# Designing a minibinder for maleylpyruvate isomerase

The target is the GST C-terminal domain of maleylpyruvate isomerase from Ralstonia sp.

Target sequence: DADGRQRVRALAAIVGCDIHPINNRRILEYLRKTFGADEAAINAWCGTWISAGFDAYEALLAVDPKRGRYSFGDTPTLADCYLVPQVESARRFQVDLTPYPLIRAVDAACGELDAFRRAAPAAQPDSA

Starting binder sequence: MSVRQKIREAIKKAVEEDDLSVANEIMEELQELDPELIIEAATIVSQYLQGFPVDIEEFLEELR

Here is the predicted structure of the unmutated complex.
Amino acid sequence: DADGRQRVRALAAIVGCDIHPINNRRILEYLRKTFGADEAAINAWCGTWISAGFDAYEALLAVDPKRGRYSFGDTPTLADCYLVPQVESARRFQVDLTPYPLIRAVDAACGELDAFRRAAPAAQPDSA
Amino acid sequence: MSVRQKIREAIKKAVEEDDLSVANEIMEELQELDPELIIEAATIVSQYLQGFPVDIEEFLEELR
């Protein structure tokens, strides 16, 4: 389904191209070292760009009549594989997710799957 | 190359370039072949690149 593949790519690109590059560890380290950003400033920076991307993601979910249990349909796709860790990052950066009920529902549905639970950071040793 | 080896190389490239999107095409290609592995790989790479503590070297070793 060419339309479905394009929708999945668009959703995945919001995370992988619009949010992730500006919030990657290289950028955050630069903010800390060069500008003296403390934890609150890092959270505010990340929240700005996560919210911008999630605004677009949520809007796409809201208008898609083929939306199912996950980002596209009733089977997880690459869009979900990128969304779920981004939602976890949003929580760790203390981003308010109240405006994103559809994203939260998709994240919760993914969290019921063993593969996503095994991949979750809470299931791994924490040495930060 | 096997599915595991292709994912391993995609992860290494994304880490080297500090750019998750570098892995998009390979992850999309392999998603139907081993969806559980793709979920795990995308999660670990994404968390690593955003500065969270994950053992990415251990995961790469498991993919050998």

Every structure and every verdict on binding here comes from computer prediction, not from measurement.

## Around target Tyr82 and His20

What happens when the binder takes two edits, asparagine 24 to serine and isoleucine 38 to valine? The mutant is computed to be favorable and becomes the baseline. In the binder's second helix, Ser24 keeps the hydrogen bond to target Tyr82 while giving up asparagine's packing against it. In the third helix, Ile38 only grazes target Leu78 and Cys81, and valine makes no lasting contact. These contacts do not explain the gain.

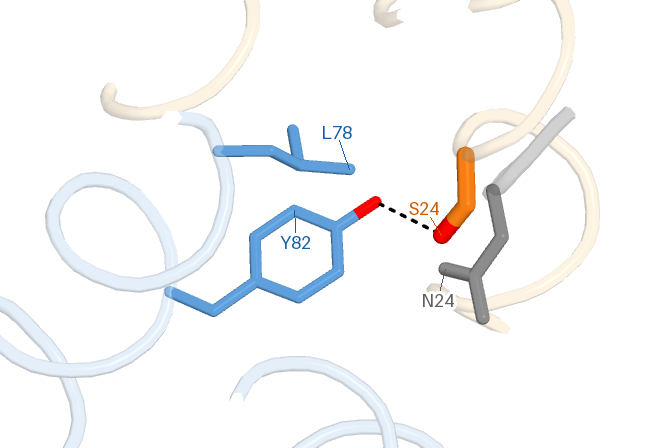
Binder asparagine 24 to serine near target Leu78 and Tyr82, with the old side chain gray, the new one orange and target residues blue. Throughout, dashed lines are the polar contacts of just the one model drawn; the text goes by what most predictions agree on, which may be fewer bonds.

How does the binder respond to leucine 20 to isoleucine with glutamine 50 to leucine? This pair is computed to be favorable, and both edits carry forward. Ile20 keeps its backbone hydrogen bond and packing with target Tyr82 and also reaches target Gly16 and His20. In the third helix, Leu50 gives up glutamine's hydrogen bonds to target Gln86 and Ser89 and nestles against target His20, Pro85 and Gln86. Added nonpolar contact at either position may account for the gain.

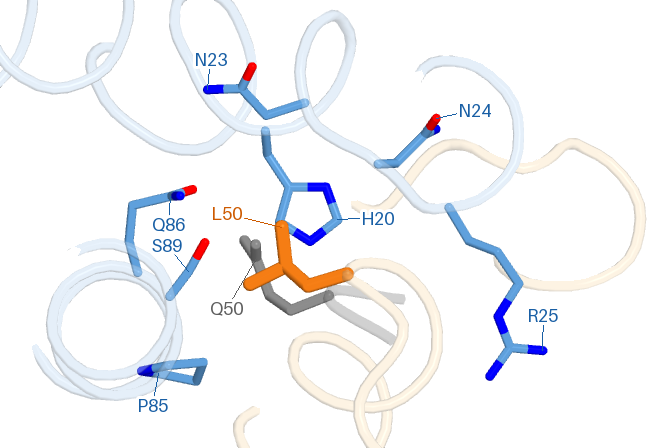
Binder glutamine 50 to leucine, with target His20, Pro85, Gln86 and Ser89.

What about leucine 49 to glutamine together with glycine 51 to isoleucine? The result is computed to be strongly unfavorable, so the baseline stays. Binder Leu49 normally rests against target His20 and forms a backbone hydrogen bond with target Arg25, while Gly51, in the following loop, brushes target Arg25 and Arg92. The mutant has no reliably predicted bound arrangement. Isoleucine may not fit a turn that suits glycine, though either edit could contribute.

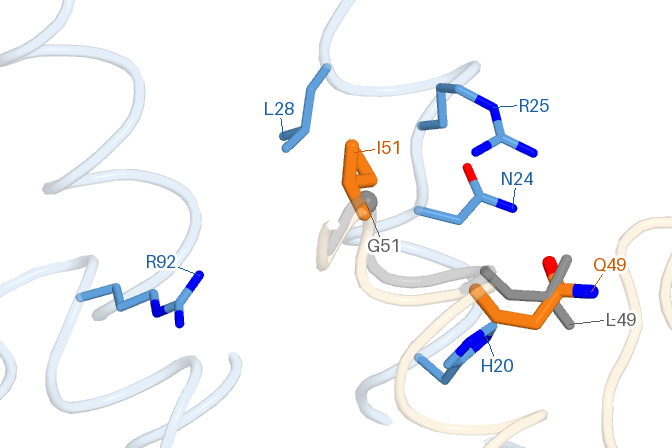
Binder leucine 49 to glutamine and glycine 51 to isoleucine, near target His20, Arg25 and Arg92.

What follows from alanine 42 to glutamate plus glutamate 58 to lysine? Computed to be unfavorable, the pair is dropped. Binder Ala42, in the third helix, sits against target Cys81, and glutamate extends to target Leu78 as well. Position 58, in the binder's fourth helix, stays clear of the target. Binder Ile20 loses target Gly16, and binder Gln31 loses its hydrogen bond to target Pro76. A charge on this nonpolar patch is a plausible cause.

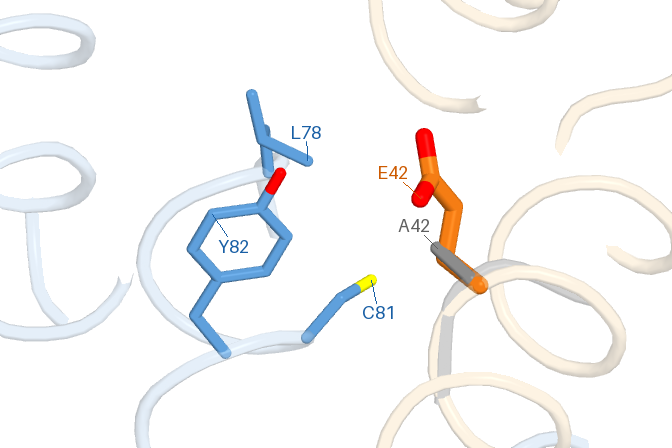
Binder alanine 42 to glutamate, with target Leu78, Cys81 and Tyr82.

## Between target Leu78 and Pro121

How does the binder fare with methionine 27 to phenylalanine and glutamine 47 to leucine? The combination is computed to be favorable and forms the new baseline. In the second helix, Phe27 settles against target Leu78, which methionine only skims. In the third, Leu47 keeps contact with target Pro85 and Pro121 but gives up a hydrogen bond to the backbone of target Ala119. Binder Val54 also reaches that Pro121. Both new side chains seem well matched to nonpolar neighbors, and their contributions cannot be separated.

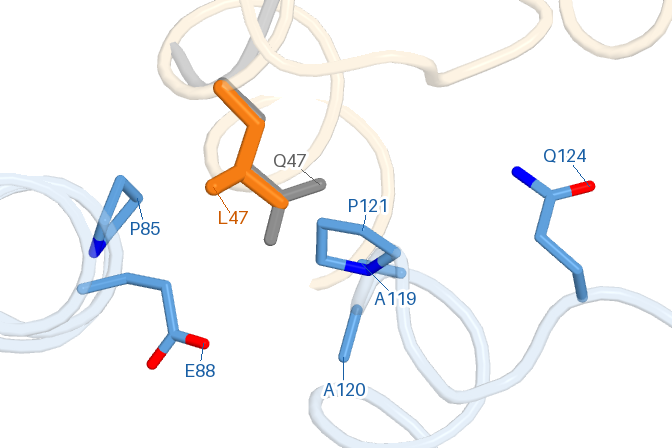
Binder glutamine 47 to leucine, with target Pro85, Ala119 and Pro121.

What do threonine 43 to glutamate and leucine 49 to methionine do? Together they are computed to be unfavorable, and neither is kept. Binder Glu43 meets the same target residues as threonine, Pro85, Phe116 and Ala119, and Met49 retains leucine's contacts. Elsewhere, binder Glu40 loses its packing with target Arg118, and binder Val54 leaves target Pro121. Burying a carboxylate among nonpolar groups may be costly, although methionine could share responsibility.

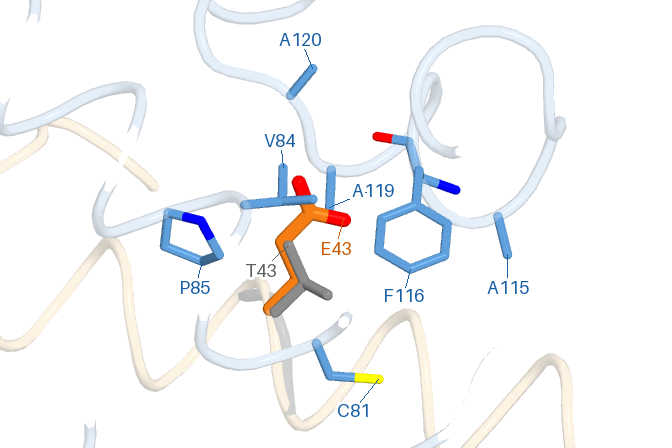
Binder threonine 43 to glutamate, with target Pro85, Phe116 and Ala119.

What if leucine 49 to glutamine comes with phenylalanine 52 to leucine? This mutant is computed to be unfavorable, leaving the baseline in place. Binder Gln49 preserves the contacts with target His20 and Arg25. In the loop, Leu52 still meets target Glu88, Ser89 and Arg92 but no longer spans to target Pro121, so the missing ring may matter. Since Gln49 allows a bound model here, the earlier loss of one probably involves Ile51.

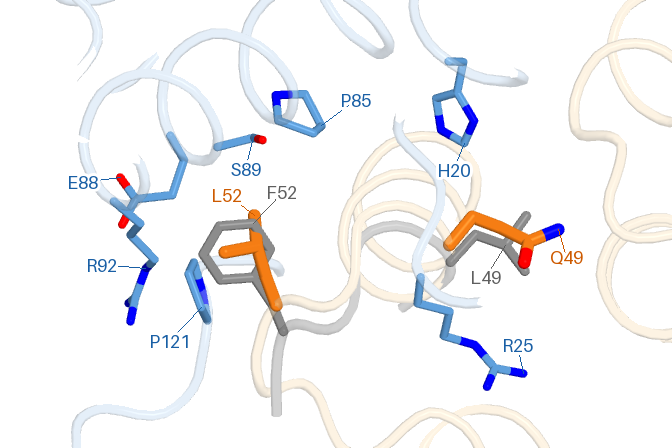
Binder leucine 49 to glutamine and phenylalanine 52 to leucine, with target His20, Glu88, Ser89, Arg92 and Pro121.

What is the effect of glutamine 31 to methionine alone? The edit is computed to be favorable and joins the baseline. In the binder's second helix, glutamine hydrogen-bonds to the backbone at target Pro76 and Leu78 and touches target Thr77. Methionine trades those bonds for packing against that Thr77 and Leu78, and binder Leu47 gains target Ala120. A flexible nonpolar chain apparently suits this spot better than an amide, which must shed water to make its bonds.

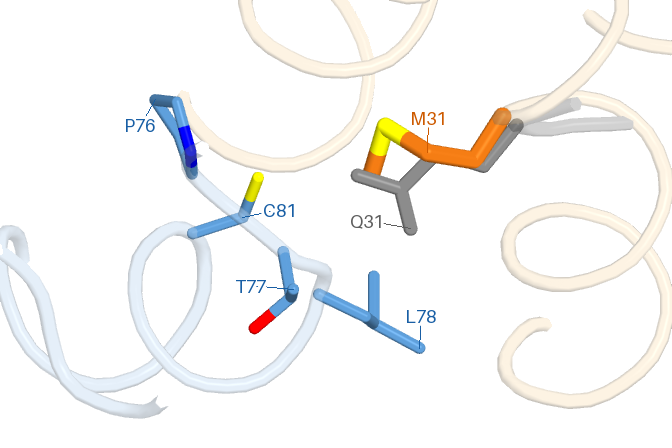
Binder glutamine 31 to methionine, with target Pro76, Thr77 and Leu78.

## Beside target Asn24 and Arg25, and along the binder's helices

What does leucine 49 to phenylalanine do by itself? It is computed to be strongly unfavorable and is set aside. Binder Phe49 makes only glancing contact with target His20, and the backbone hydrogen bond to target Arg25 disappears. Backbone hydrogen bonds from binder Ser46 to target His20 and from binder Asp18 to target Asn24 go too. The ring is probably too bulky to let the two backbones approach.

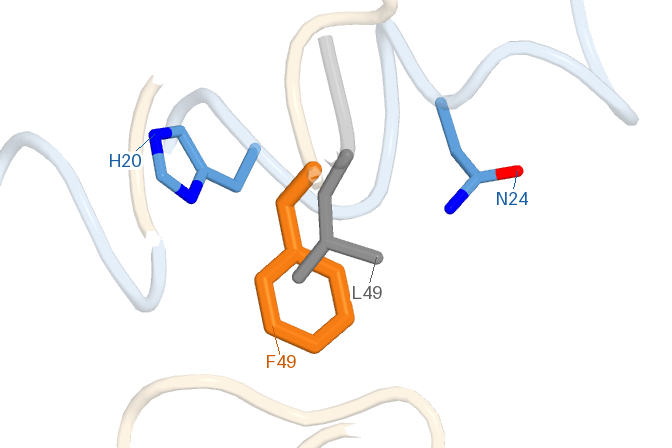
Binder leucine 49 to phenylalanine, near target His20 and Asn24.

How does aspartate 18 to asparagine compare? The change is computed to be neutral, so aspartate stays. From the loop before the binder's second helix, Asn18 keeps the hydrogen bonds to target Asn24 and the packing against target Arg26, but cannot form a salt bridge with that arginine. The charge pairing therefore seems to add little.

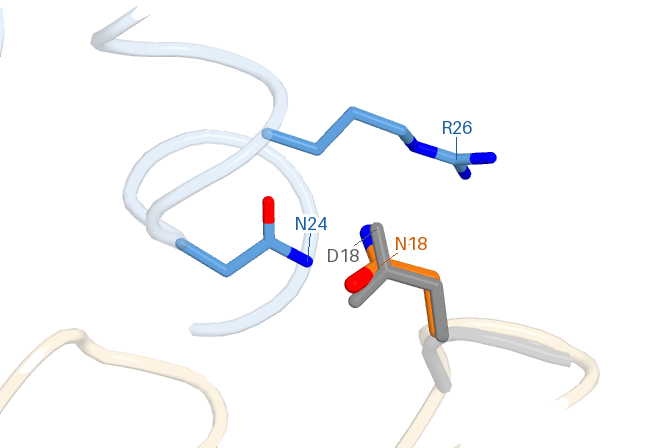
Binder aspartate 18 to asparagine, with target Asn24 and Arg26.

What comes of serine 21 to methionine with leucine 30 to tyrosine? The baseline holds, as the pair is computed to be neutral. In the binder's second helix, Ser21 just reaches target Gly16 and Cys17, whereas methionine lies across both and adds target Ala13 and Tyr82. Position 30 stays off the target. Losses elsewhere, including a hydrogen bond from binder Ser46 to target His20, may offset the new packing.

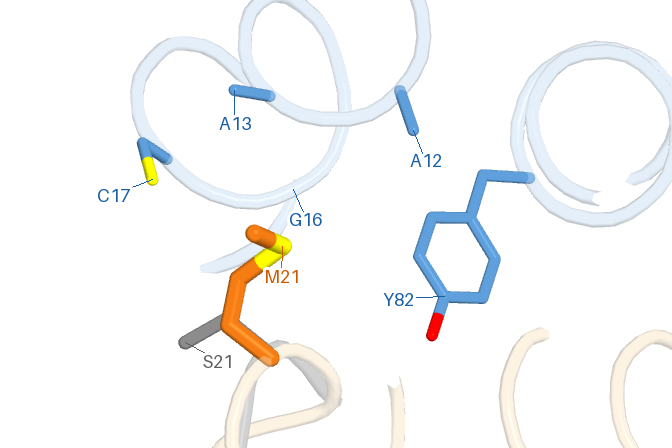
Binder serine 21 to methionine, with target Ala13, Gly16, Cys17 and Tyr82.

How do serine 21 to threonine, isoleucine 39 to valine and leucine 47 to isoleucine work together? The trio is computed to be unfavorable and is discarded. Binder Thr21 rests against target Gly16, and Ile47 keeps leucine's partners. In the third helix, the shorter Val39 holds target Cys81, Ala115 and Phe116 but loses target Pro76. All the new residues branch close to the backbone, which tends to suit helices less well, but no single cause stands out.

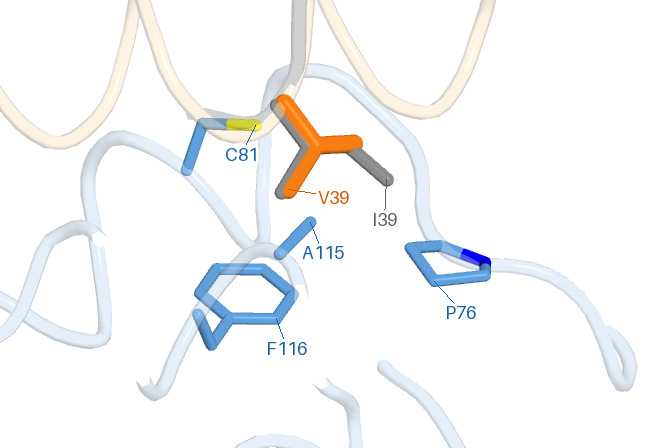
Binder isoleucine 39 to valine, with target Pro76, Cys81, Ala115 and Phe116.

What about leucine 49 to valine alongside proline 53 to alanine? This mutant is computed to be neutral and is not adopted. Binder Val49 keeps target His20 and the backbone hydrogen bond to target Arg25, and also touches target Asn24. In the loop, Ala53 has only faint contact with target Pro121, and binder Asp18 loses its salt bridge. A compact nonpolar residue seems tolerable at position 49, unless the two edits offset each other.

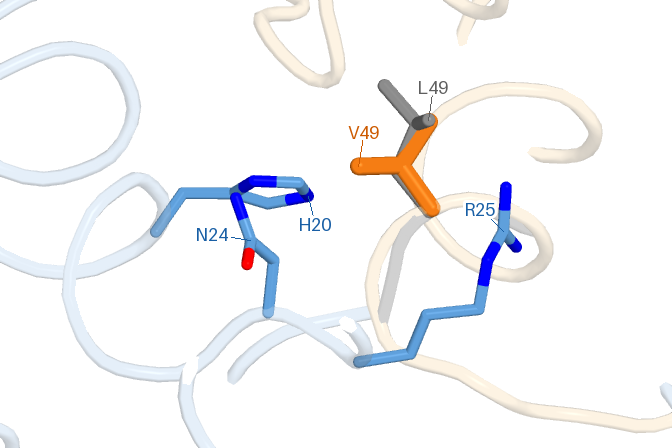
Binder leucine 49 to valine, with target His20, Asn24 and Arg25.

## Target Pro85, Gln86 and the helix bearing Arg9

What happens with leucine 47 to isoleucine and leucine 50 to isoleucine? The pair is computed to be strongly unfavorable, and both leucines remain. Each isoleucine keeps its former partners, and binder Ile50 adds target Ser89. However, backbone hydrogen bonds from binder Tyr48 to target Arg25 and from binder Gly51 to target Arg92 are lost. Branching near the backbone may distort the end of the third helix, even while the side chains stay in contact.

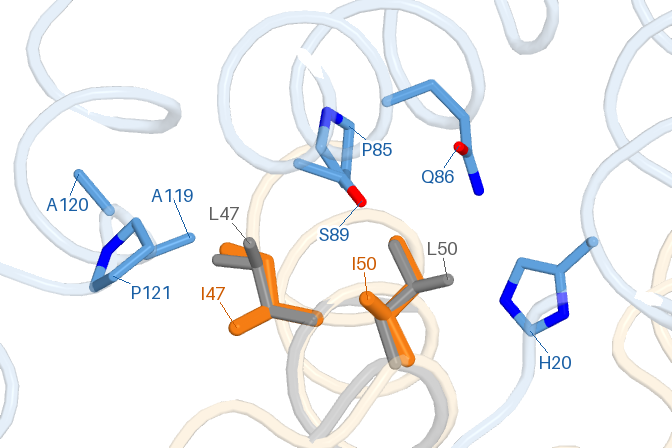
Binder leucine 47 to isoleucine and leucine 50 to isoleucine, with target His20, Pro85, Gln86, Ser89 and Pro121.

How does the binder take serine 21 to alanine with glutamate 28 to asparagine? The outcome is computed to be neutral, and the baseline is unchanged. Binder Ala21, like serine, only grazes target Gly16 and Cys17. Asn28 gives up the salt bridge with target Arg9 and leans against target Leu78. Binder Glu25, a helical turn away, pairs with that arginine instead, which may compensate.

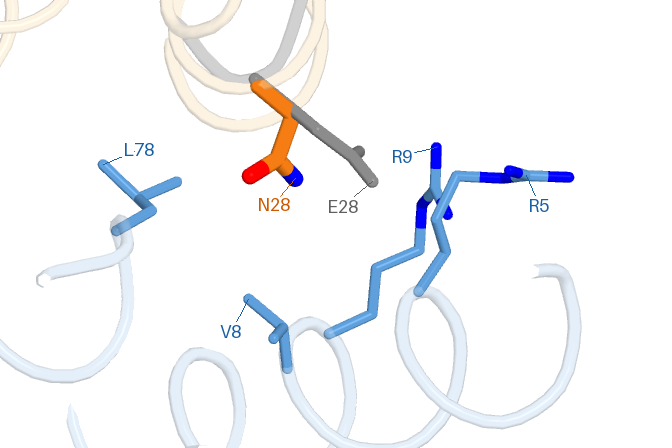
Binder glutamate 28 to asparagine, with target Arg9 and Leu78.

What results from valine 3 to isoleucine, serine 21 to methionine and phenylalanine 27 to tryptophan? The set is computed to be favorable, and all three enter the baseline. Position 3, in the binder's first helix, stays away from the target. Met21 again covers target Ala13, Gly16, Cys17 and Tyr82, while the larger Trp27 bridges target Leu78 and Tyr82, though binder Met31 loses that leucine. Met21 brings no gain when paired with Tyr30, so tryptophan or the combination may be responsible.

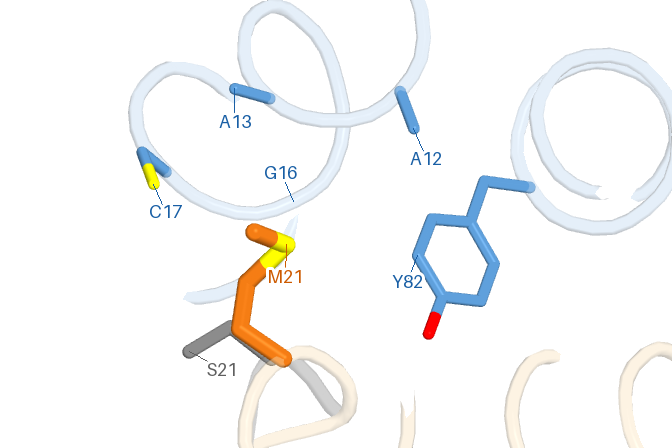
Binder serine 21 to methionine, beside target Ala13, Gly16, Cys17 and Tyr82.

What does leucine 50 to glutamate do alone? Computed to be unfavorable, it is left out. Binder Glu50 hydrogen-bonds to target His20, Gln86 and Ser89, and through its backbone to target Arg92, but leucine's packing is gone. Binder Ser46 and Leu49 also lose their contacts with target His20. The new bonds apparently cannot repay the lost packing and the cost of stripping water from a charge.

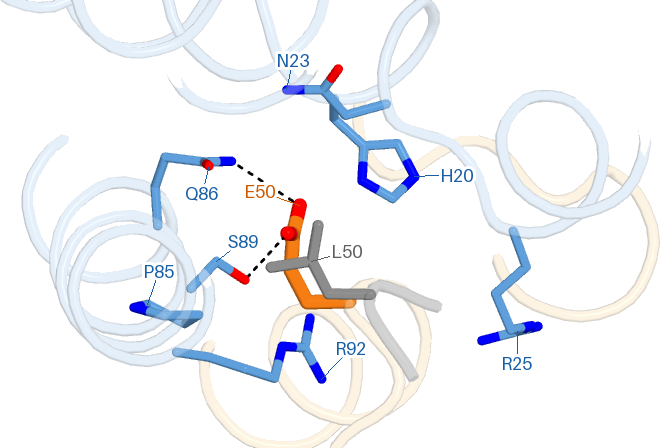
Binder leucine 50 to glutamate, with target His20, Gln86, Ser89 and Arg92.

How do isoleucine 11 to valine, leucine 50 to glutamine and proline 53 to aspartate fare? They are computed to be unfavorable together, so the baseline stands. Binder position 11 remains off the target. Gln50 keeps target His20 and hydrogen-bonds to target Gln86 and Ser89, but leaves target Pro85. Asp53 loses proline's packing with target Pro121 and its backbone hydrogen bond to target Ala122. The result fits a preference for leucine at 50, though the loop edit could also explain it.

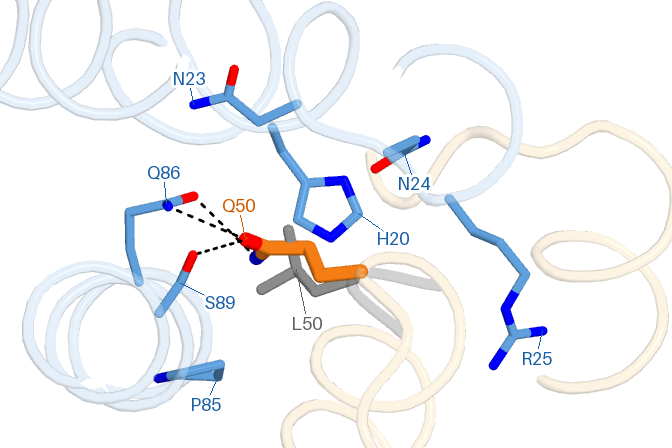
Binder leucine 50 to glutamine, with target His20, Pro85, Gln86 and Ser89.

## What this target wants from a binder

The best design overall is the mutant that adds Ile3, Met21 and Trp27 to the earlier accepted edits: Ile20, Ser24, Met31, Val38, Leu47 and Leu50. It is computed to be far more favorable than the start, with a confidently predicted interface.

Final binder sequence: MSIRQKIREAIKKAVEEDDIMVASEIWEELMELDPELVIEAATIVSLYLLGFPVDIEEFLEELR

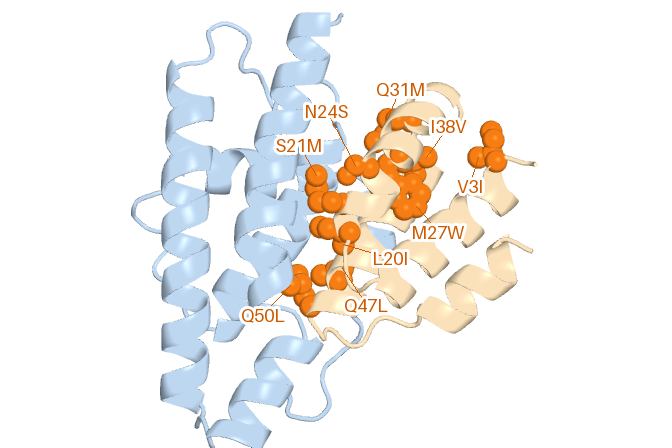
The final complex, with the target pale blue, the binder pale orange and side chains that differ from the start as orange spheres.

The predictions favor nonpolar coverage from the binder's second and third helices. In the second, Ile20, Met21 and an aromatic residue at 27 surround target Tyr82, to which binder Ser24 hydrogen-bonds, and Met31 lies against target Thr77. In the third, Ile39 and small, uncharged residues at 42 and 43 cover target Cys81, Pro85 and Phe116. Leucines at binder positions 47 and 50 flank target Pro85, and the binder loop's Phe52 and Pro53 reach target Pro121. Only the preferences at binder positions 31, 49 and 50 rest on single edits; the rest of these are inferred from combinations and contacts.

The predictions also favor preserving the backbone hydrogen bonds to target Arg25 and Arg92, with leucine or perhaps valine at binder position 49 and glycine at 51. Salt bridges from binder positions 18 and 28 appear replaceable. They argue against phenylalanine at binder position 49, isoleucines at both 47 and 50, and glutamate at 50 or, less certainly, at 42 and 43.